Client: A tyrosine, just after a pair of glycines on an early helix, stands out in my target, a helix-turn-helix transcriptional regulator from Streptomyces.

The target is: MDGDDRRRRFGGYLAGLRQGTGLSQRQLAARLCTVSGTHSVTRNEVSRWERGERVPESWLPFLARALGVGPADMEQAAAYARGDQRSRPSSTRRRPGGSPDYREPATGRAL

My starting nanobody is: QVQLQESGGGLVQPGGSLRLSCAASGTSLIGFKVGWYRQAPGKERELVASITSDGRTNYAESVEGRFTISRDNVKNTLYLQMNSLKPEDTAMYYCRDFFWDSWGQGTQVTVSS

Predicted structure:
């Protein structure tokens, strides 16, 4: 129950950010493909994210950049959607998934 | 975290109108569902109106047709236009962000003859 509601909140957040930029779901998908150097995002995938089917974890840095939001703000919203509060408090900034969170991102293919 | 500040409340006669504003700071409201609640003395806080990030509205039955919620994403502000006010609309009005569960401090609306 709470998890579904939180994912829907996050999906709504993404949709609202997209609306603020004036991009359609198709245009956002295309922009994400451009900044990531891939062709793996479609309008349908954006629609699924916006309906709250899942938090698009690997895409968060690209979404923040494409939608003009600070990466930390995007991550905080995603963490809330995941329910991270149950596991670790916000010691300031947890190791930002120190893992290669940025993954081959925009730099990987700057056209 | 968002910080919310309501304004526009006051004393008005039955049948009158008021426009409430909720200015947000700290972060943009763009992307978030937001709404207005009210609480009359001795009563529970109740939802008055909400508006989703994509513009869909929902109203309590007691205000439908009289109140209009809107948002201005450029000004980062939420509005409630209240028309045909009745004494039963007397309450403290709060704006809320549903993502963060953030609330403003409230603005008083008093409708009395």
């Amino acid at each position: 129950m709470d998890g579904d509601d939180r994912r829907r909140r996050f999906g709504g957040y993404l949709a609202g950010l997209r609306q603020g930029t004036g991009l359609s779901q198709r245009q956002l998908a295309a922009r994400l493909c451009t900044v990531s150097g891939t062709h793996s995002v479609t309008r349908n995938e954006v629609s699924r994210w916006e309906r709250g089917e899942r938090v698009p974890e690997s895409w968060l840095p690209f979404l923040a950049r494409a939608l003009g939001v600070g990466p930390a703000d995007m991550e905080q919203a995603a963490a809330y959607a995941r329910g991270d509060q149950r596991s670790r408090p916000s010691s300031t900034r947890r190791r930002p998934g120190g893992s290669p969170d940025y993954r081959e991102p925009a730099t990987g293919r700057a056209l | 975290q968002v910080q919310l500040q309501e304004s526009g409340g006051g004393l008005v006669q039955p049948g009158g109108s008021l426009r409430l504003s909720c200015a947000a700071s700290g972060t943009s409201l763009i992307g978030f569902k937001v709404g207005w609640y009210r609480q009359a003395p001795g009563k529970e806080r109740e939802l008055v109106a909400s508006i989703t990030s994509d513009g869909r509205t929902n109203y309590a039955e007691s205000v439908e047709g009289r109140f209009t919620i809107s948002r201005d994403n450029v000004k980062n502000t939420l509005y409630l236009q209240m028309n045909s006010l009745k004494p039963e609309d007397t309450a403290m009005y709060y704006c809320r962000d549903f993502f963060w569960d953030s609330w403003g401090q409230g603005t008083q609306v008093t409708v009395s003859s």

Consultant: Every structure and binding change here is computed rather than measured. Numbering runs sequentially along each chain, not by an antibody scheme.

Client: Tell me what G31D with S53G does to the binder's affinity for the target.

Consultant: Lowers it, by prediction. These mutations add a charge to CDR1 and trim CDR2, but neither design docks convincingly, so contacts cannot explain the drop. The start remains the incumbent, our best so far.

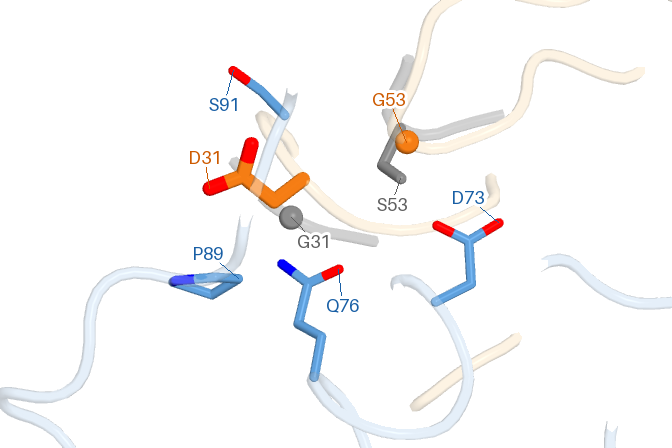
G31D and S53G near target D73, Q76, P89 and S91, with old side chains gray, new ones orange and target residues blue. These views use one predicted model apiece and draw its polar contacts as dashes; a bond that most other predictions lack is treated as absent in the text.

Client: How would binding shift if the binder took on F99R?

Consultant: It is predicted to weaken. CDR3 trades an aromatic ring for a positive charge, still without a reliable placement.

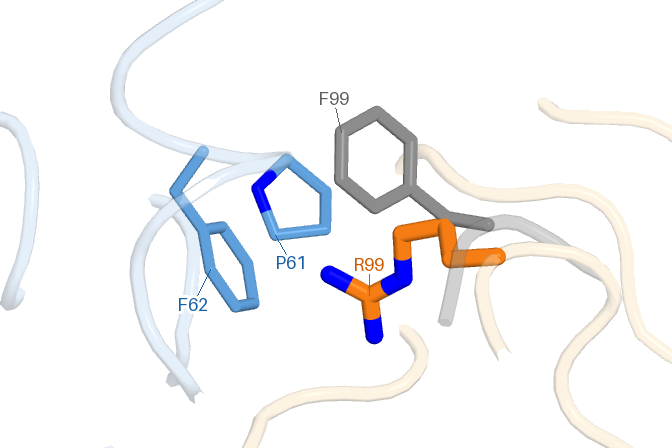
F99R with target P61 and F62.

Client: Any binding penalty from F32W?

Consultant: Yes, a modelled penalty. With this larger CDR1 ring, the binding mode stays unresolved.

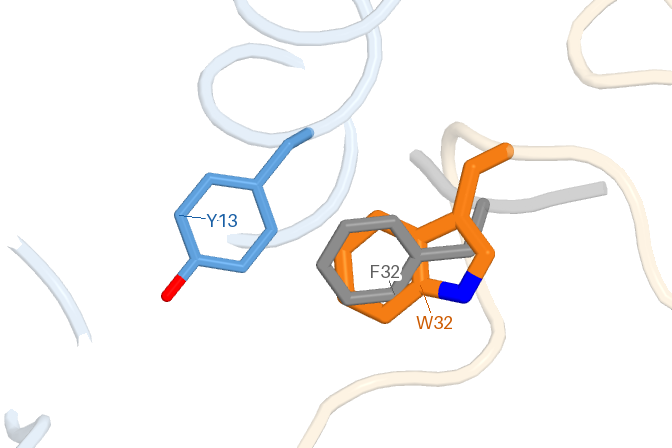
F32W beside target Y13.

Client: Suppose someone swapped in D54G and F99Y. Would that be an upgrade?

Consultant: Yes, a large predicted upgrade, and the new incumbent. A defined pose appears: binder Y99 nestles among target R9, F10, Y13, A77 and Y80, with a backbone hydrogen bond to R9 and a hydrogen bond to A77's backbone. Its added hydroxyl may anchor the ring. G54 in CDR2 makes no lasting contact, but losing the aspartate could also matter.

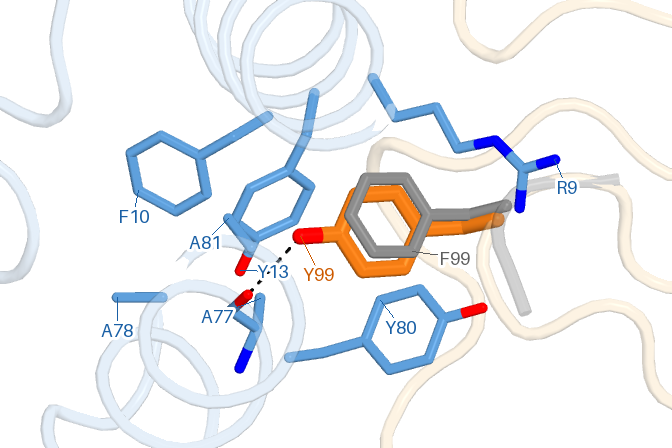
F99Y among target R9, F10, Y13, A77 and Y80.

Client: If G31L and R96Y went in, would the complex be more or less stable?

Consultant: Far less stable, as computed. Binder G31 grazes target Y13 and L17, and R96 in CDR3 grazes target Y102. The candidate loses its defined pose. Leucine may crowd the helix, though either mutation could be responsible.

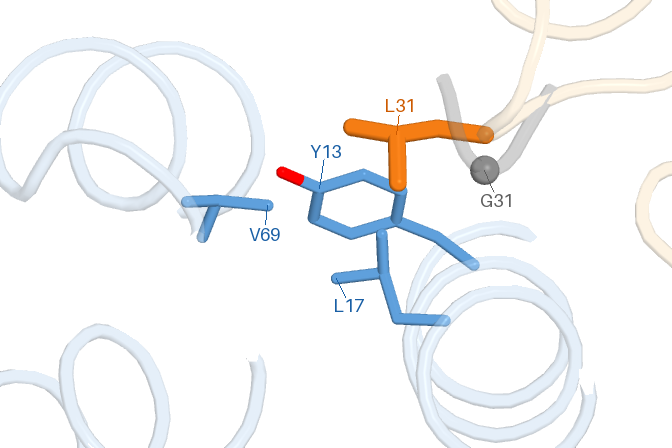
G31L near target Y13, L17 and V69.

Client: Tell me what R96G does to affinity.

Consultant: Lowers it sharply, in the prediction. The docking becomes uncertain, which arginine's faint touch on target Y102 hardly explains. Glycine may loosen the base of CDR3.

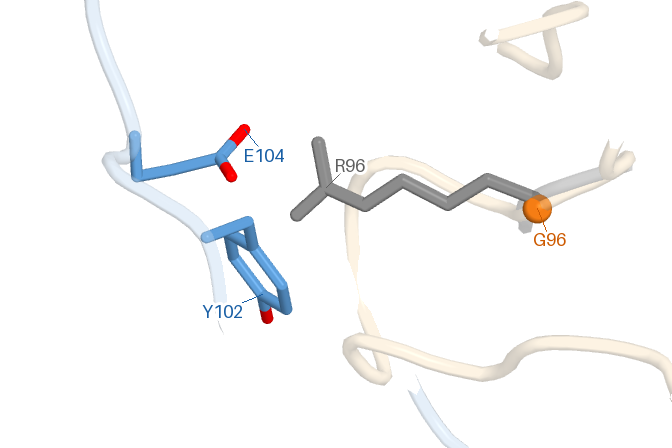
R96G near target Y102 and E104.

Client: How would binding shift with G31P?

Consultant: It is expected to weaken greatly. Glycine's light contact with target Y13 and L17 gives way to an unsettled placement. Proline adds bulk and restricts the backbone, and CDR1 may tolerate neither here.

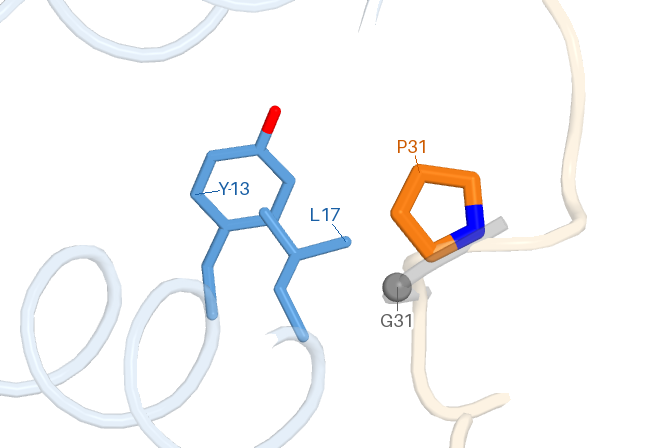
G31P beside target Y13 and L17.

Client: Any penalty from S53G alone?

Consultant: None; it's a large predicted bonus, and it carries forward. Serine and glycine both just brush target G16, so the contacts don't explain it. The binder repositions, perhaps because a trimmed CDR2 sits more easily against the helix. The earlier pairing with G31D, on another background, gives no sign of this benefit.

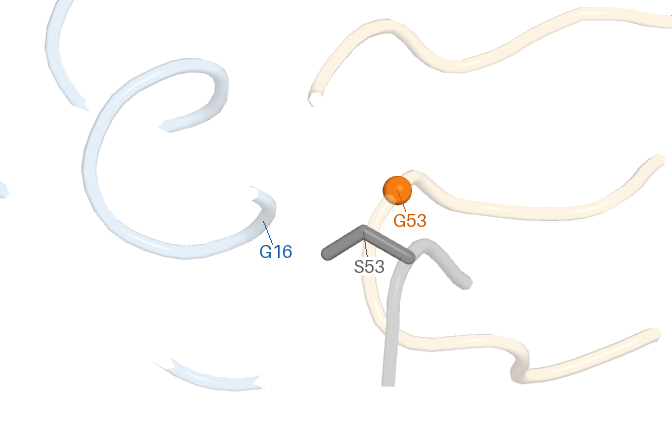
S53G beside target G16.

Client: Would swapping in Y99W be an upgrade?

Consultant: No, a steep modelled downgrade. Tyrosine fits between the target helices bearing Y13 and A77, whereas the tryptophan candidate has no dependable pose. Its ring may be too large, and it lacks the hydroxyl.

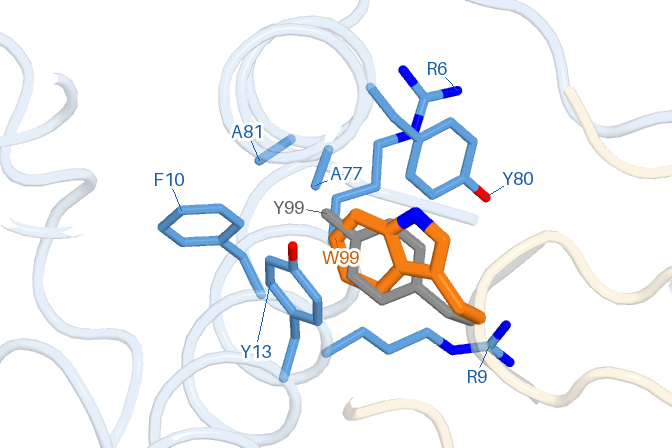
Y99W among target R9, F10, Y13, A77 and Y80.

Client: With I30V and G53L, is the complex more or less stable?

Consultant: Much less stable, by prediction. In the incumbent, I30 in CDR1 rests against target L17 and G53 skims target G16; the candidate cannot be placed reliably. Valine may fall short, or leucine may obstruct the approach.

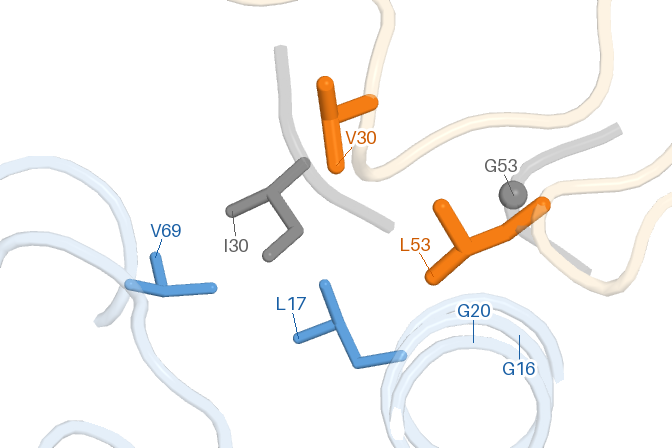
I30V and G53L near target G16, L17, G20 and V69.

Client: Tell me what W100T does to affinity.

Consultant: Cuts predicted affinity heavily. This CDR3 tryptophan covers target Q76, A77 and Y80, while threonine reaches only Y80 and the binder moves. A broad ring apparently spans the helix as a short side chain cannot.

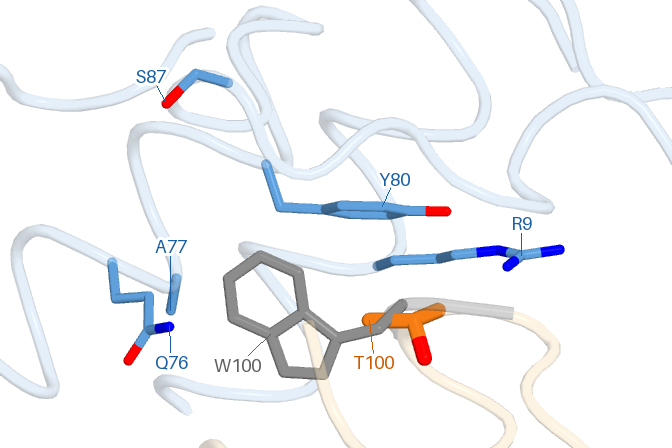
W100T with target Q76, A77 and Y80.

Client: How would binding shift with Y99K?

Consultant: It is computed to weaken greatly. Without tyrosine's packing and its bond to target A77, no clear pose remains. Lysine's positive charge may also be unwelcome beside target R9.

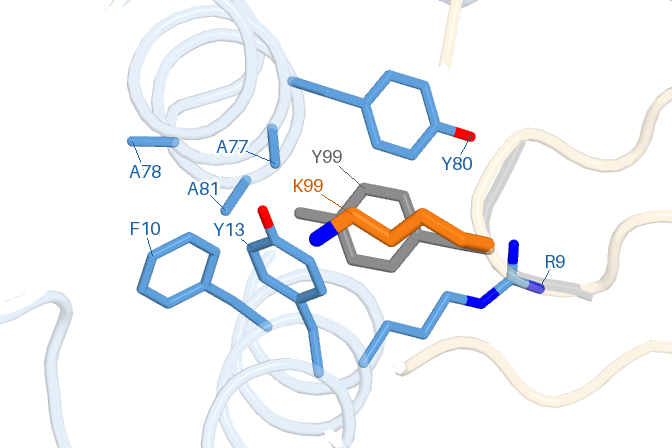
Y99K among target R9, F10, Y13, A77 and Y80.

Client: Any penalty from Y99I?

Consultant: Yes, a heavy predicted one. In an altered pose, isoleucine still meets target R9 and Y13 but loses F10, A77, Y80 and the hydrogen bonds. Being hydrophobic seems insufficient without tyrosine's reach and polar tip.

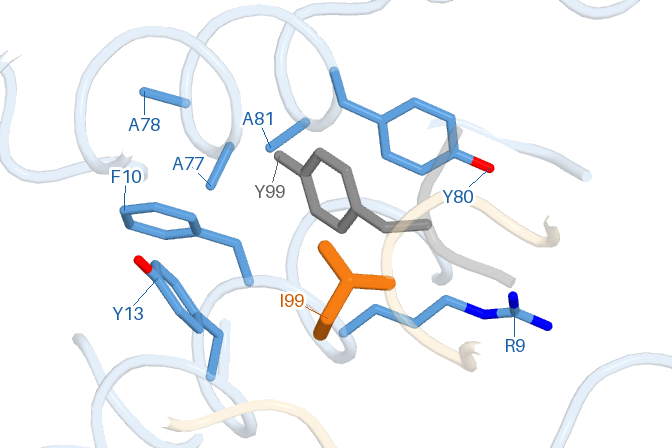
Y99I among target R9, F10, Y13, A77 and Y80.

Client: Suppose R96Y went in alone. An upgrade?

Consultant: No, more of a wash in the model, so the incumbent stays. Neither residue holds a steady target contact here, although the pose changes and binder D101 gains a hydrogen bond to target Y80. This casts suspicion on G31L in the earlier pair, though the background differs.

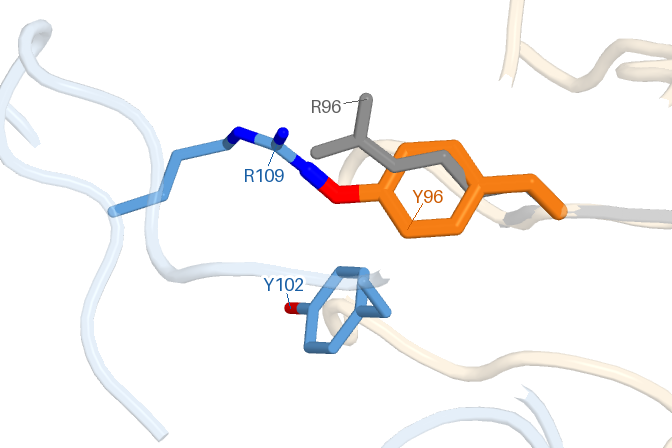
R96Y near target Y102 and R109.

Client: Would S28G with I30R make the complex more or less stable?

Consultant: More stable, by prediction, and both join the incumbent. Binder R30 keeps the packing against target L17 and adds hydrogen bonds to the backbone of L67 and G68. Arginine plausibly suits this helix end, with a greasy stem for leucine and a tip for exposed carbonyls. Binder position 28 loses its slight touch on target D73. As the pose adjusts, binder T27 settles against target D73 and Q76, and binder Q1 gains a backbone hydrogen bond to Q76. Neither mutation can take sole credit.

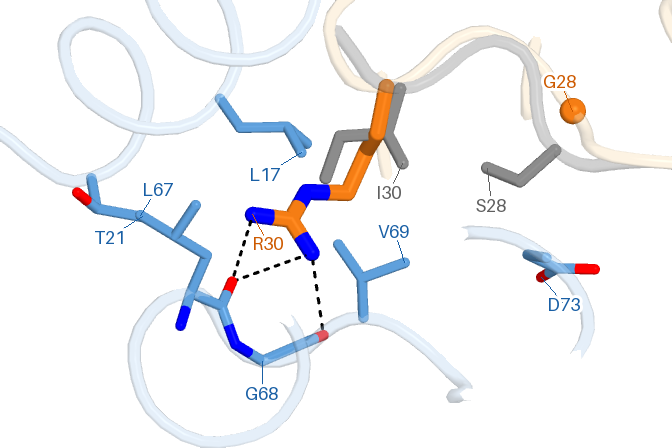
S28G and I30R near target L17, L67, G68 and D73.

Client: Tell me what R30G with D101E does to affinity.

Consultant: Lowers it substantially, as modelled. Glycine gives up arginine's hold on target L17, L67 and G68, the pose moves, and binder T27 leaves target Q76. In CDR3, E101 preserves aspartate's salt bridge to target R9 and adds packing, so R30G is the likelier cause, though it isn't isolated.

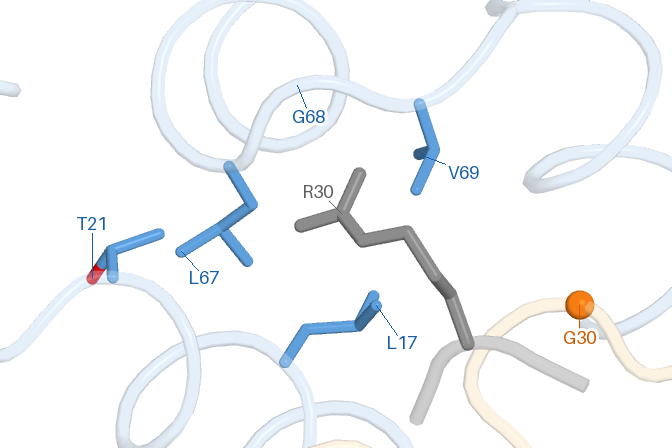
R30G near target L17, L67 and G68.

Client: How would binding shift with G31Y and F32I?

Consultant: It is expected to weaken severely. Binder G31 lies lightly along target G12, Y13, G16 and L17, and F32 leans on Y13. The candidate has no trustworthy pose, perhaps from crowding at 31, losing the ring at 32, or both.

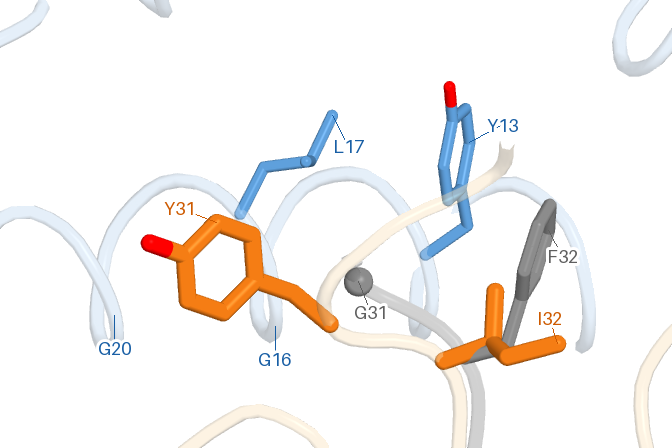
G31Y and F32I near target Y13, G16, L17 and G20.

Client: Any penalty from G53H?

Consultant: Yes, a large computed penalty. Glycine only skims target G16 and G20, while histidine presses on G12 and G16 and hydrogen bonds to G12's backbone. Yet binder T27 loses target Q76. Bulk here may disturb the wider fit despite adding local contacts.

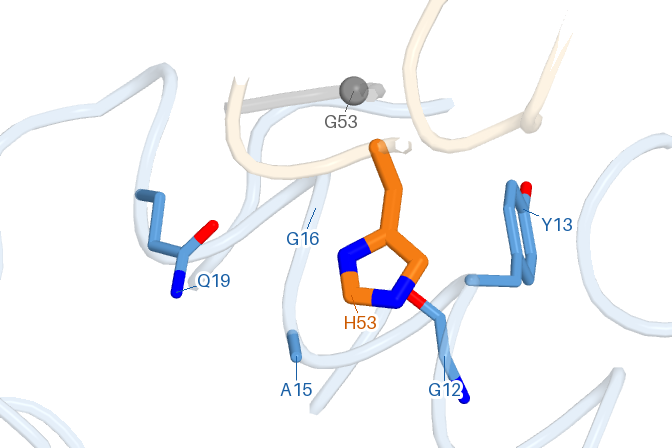
G53H near target G12, Y13, G16 and Q19.

Client: Which design comes out best overall?

Consultant: The one carrying S28G, I30R, S53G, D54G and F99Y, with a confidently modelled interface and far better predicted binding than the start: QVQLQESGGGLVQPGGSLRLSCAASGTGLRGFKVGWYRQAPGKERELVASITGGGRTNYAESVEGRFTISRDNVKNTLYLQMNSLKPEDTAMYYCRDFYWDSWGQGTQVTVSS

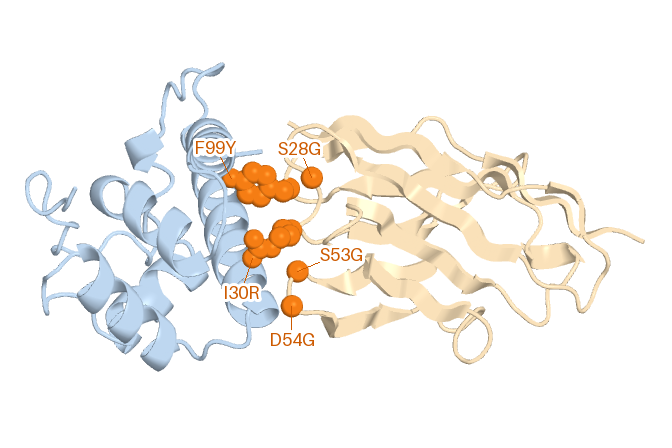
The whole final complex, with the target pale blue, the binder pale orange and side chains that differ from the start as orange spheres.

Client: What does this target want from a binder?

Consultant: The predictions favor an aromatic CDR3: tyrosine at 99, packed between the helices and hydrogen bonded to target R9 and A77, and tryptophan at 100 across target Q76, A77 and Y80. Target R9 also takes a backbone hydrogen bond from binder F98 and a salt bridge from D101, though binder R96 puts a like charge nearby.

In CDR1, they favor R30 reaching past target L17 to the backbone of L67 and G68, with F32 against target Y13 and T27 against target D73 and Q76. Glycine is preferred at binder 31 and 53, apparently because the glycine-rich helix face invites a close approach.

They argue against bulk at those positions, proline at 31, glycine at 96, threonine at 100, and trading Y99 for tryptophan, lysine or isoleucine.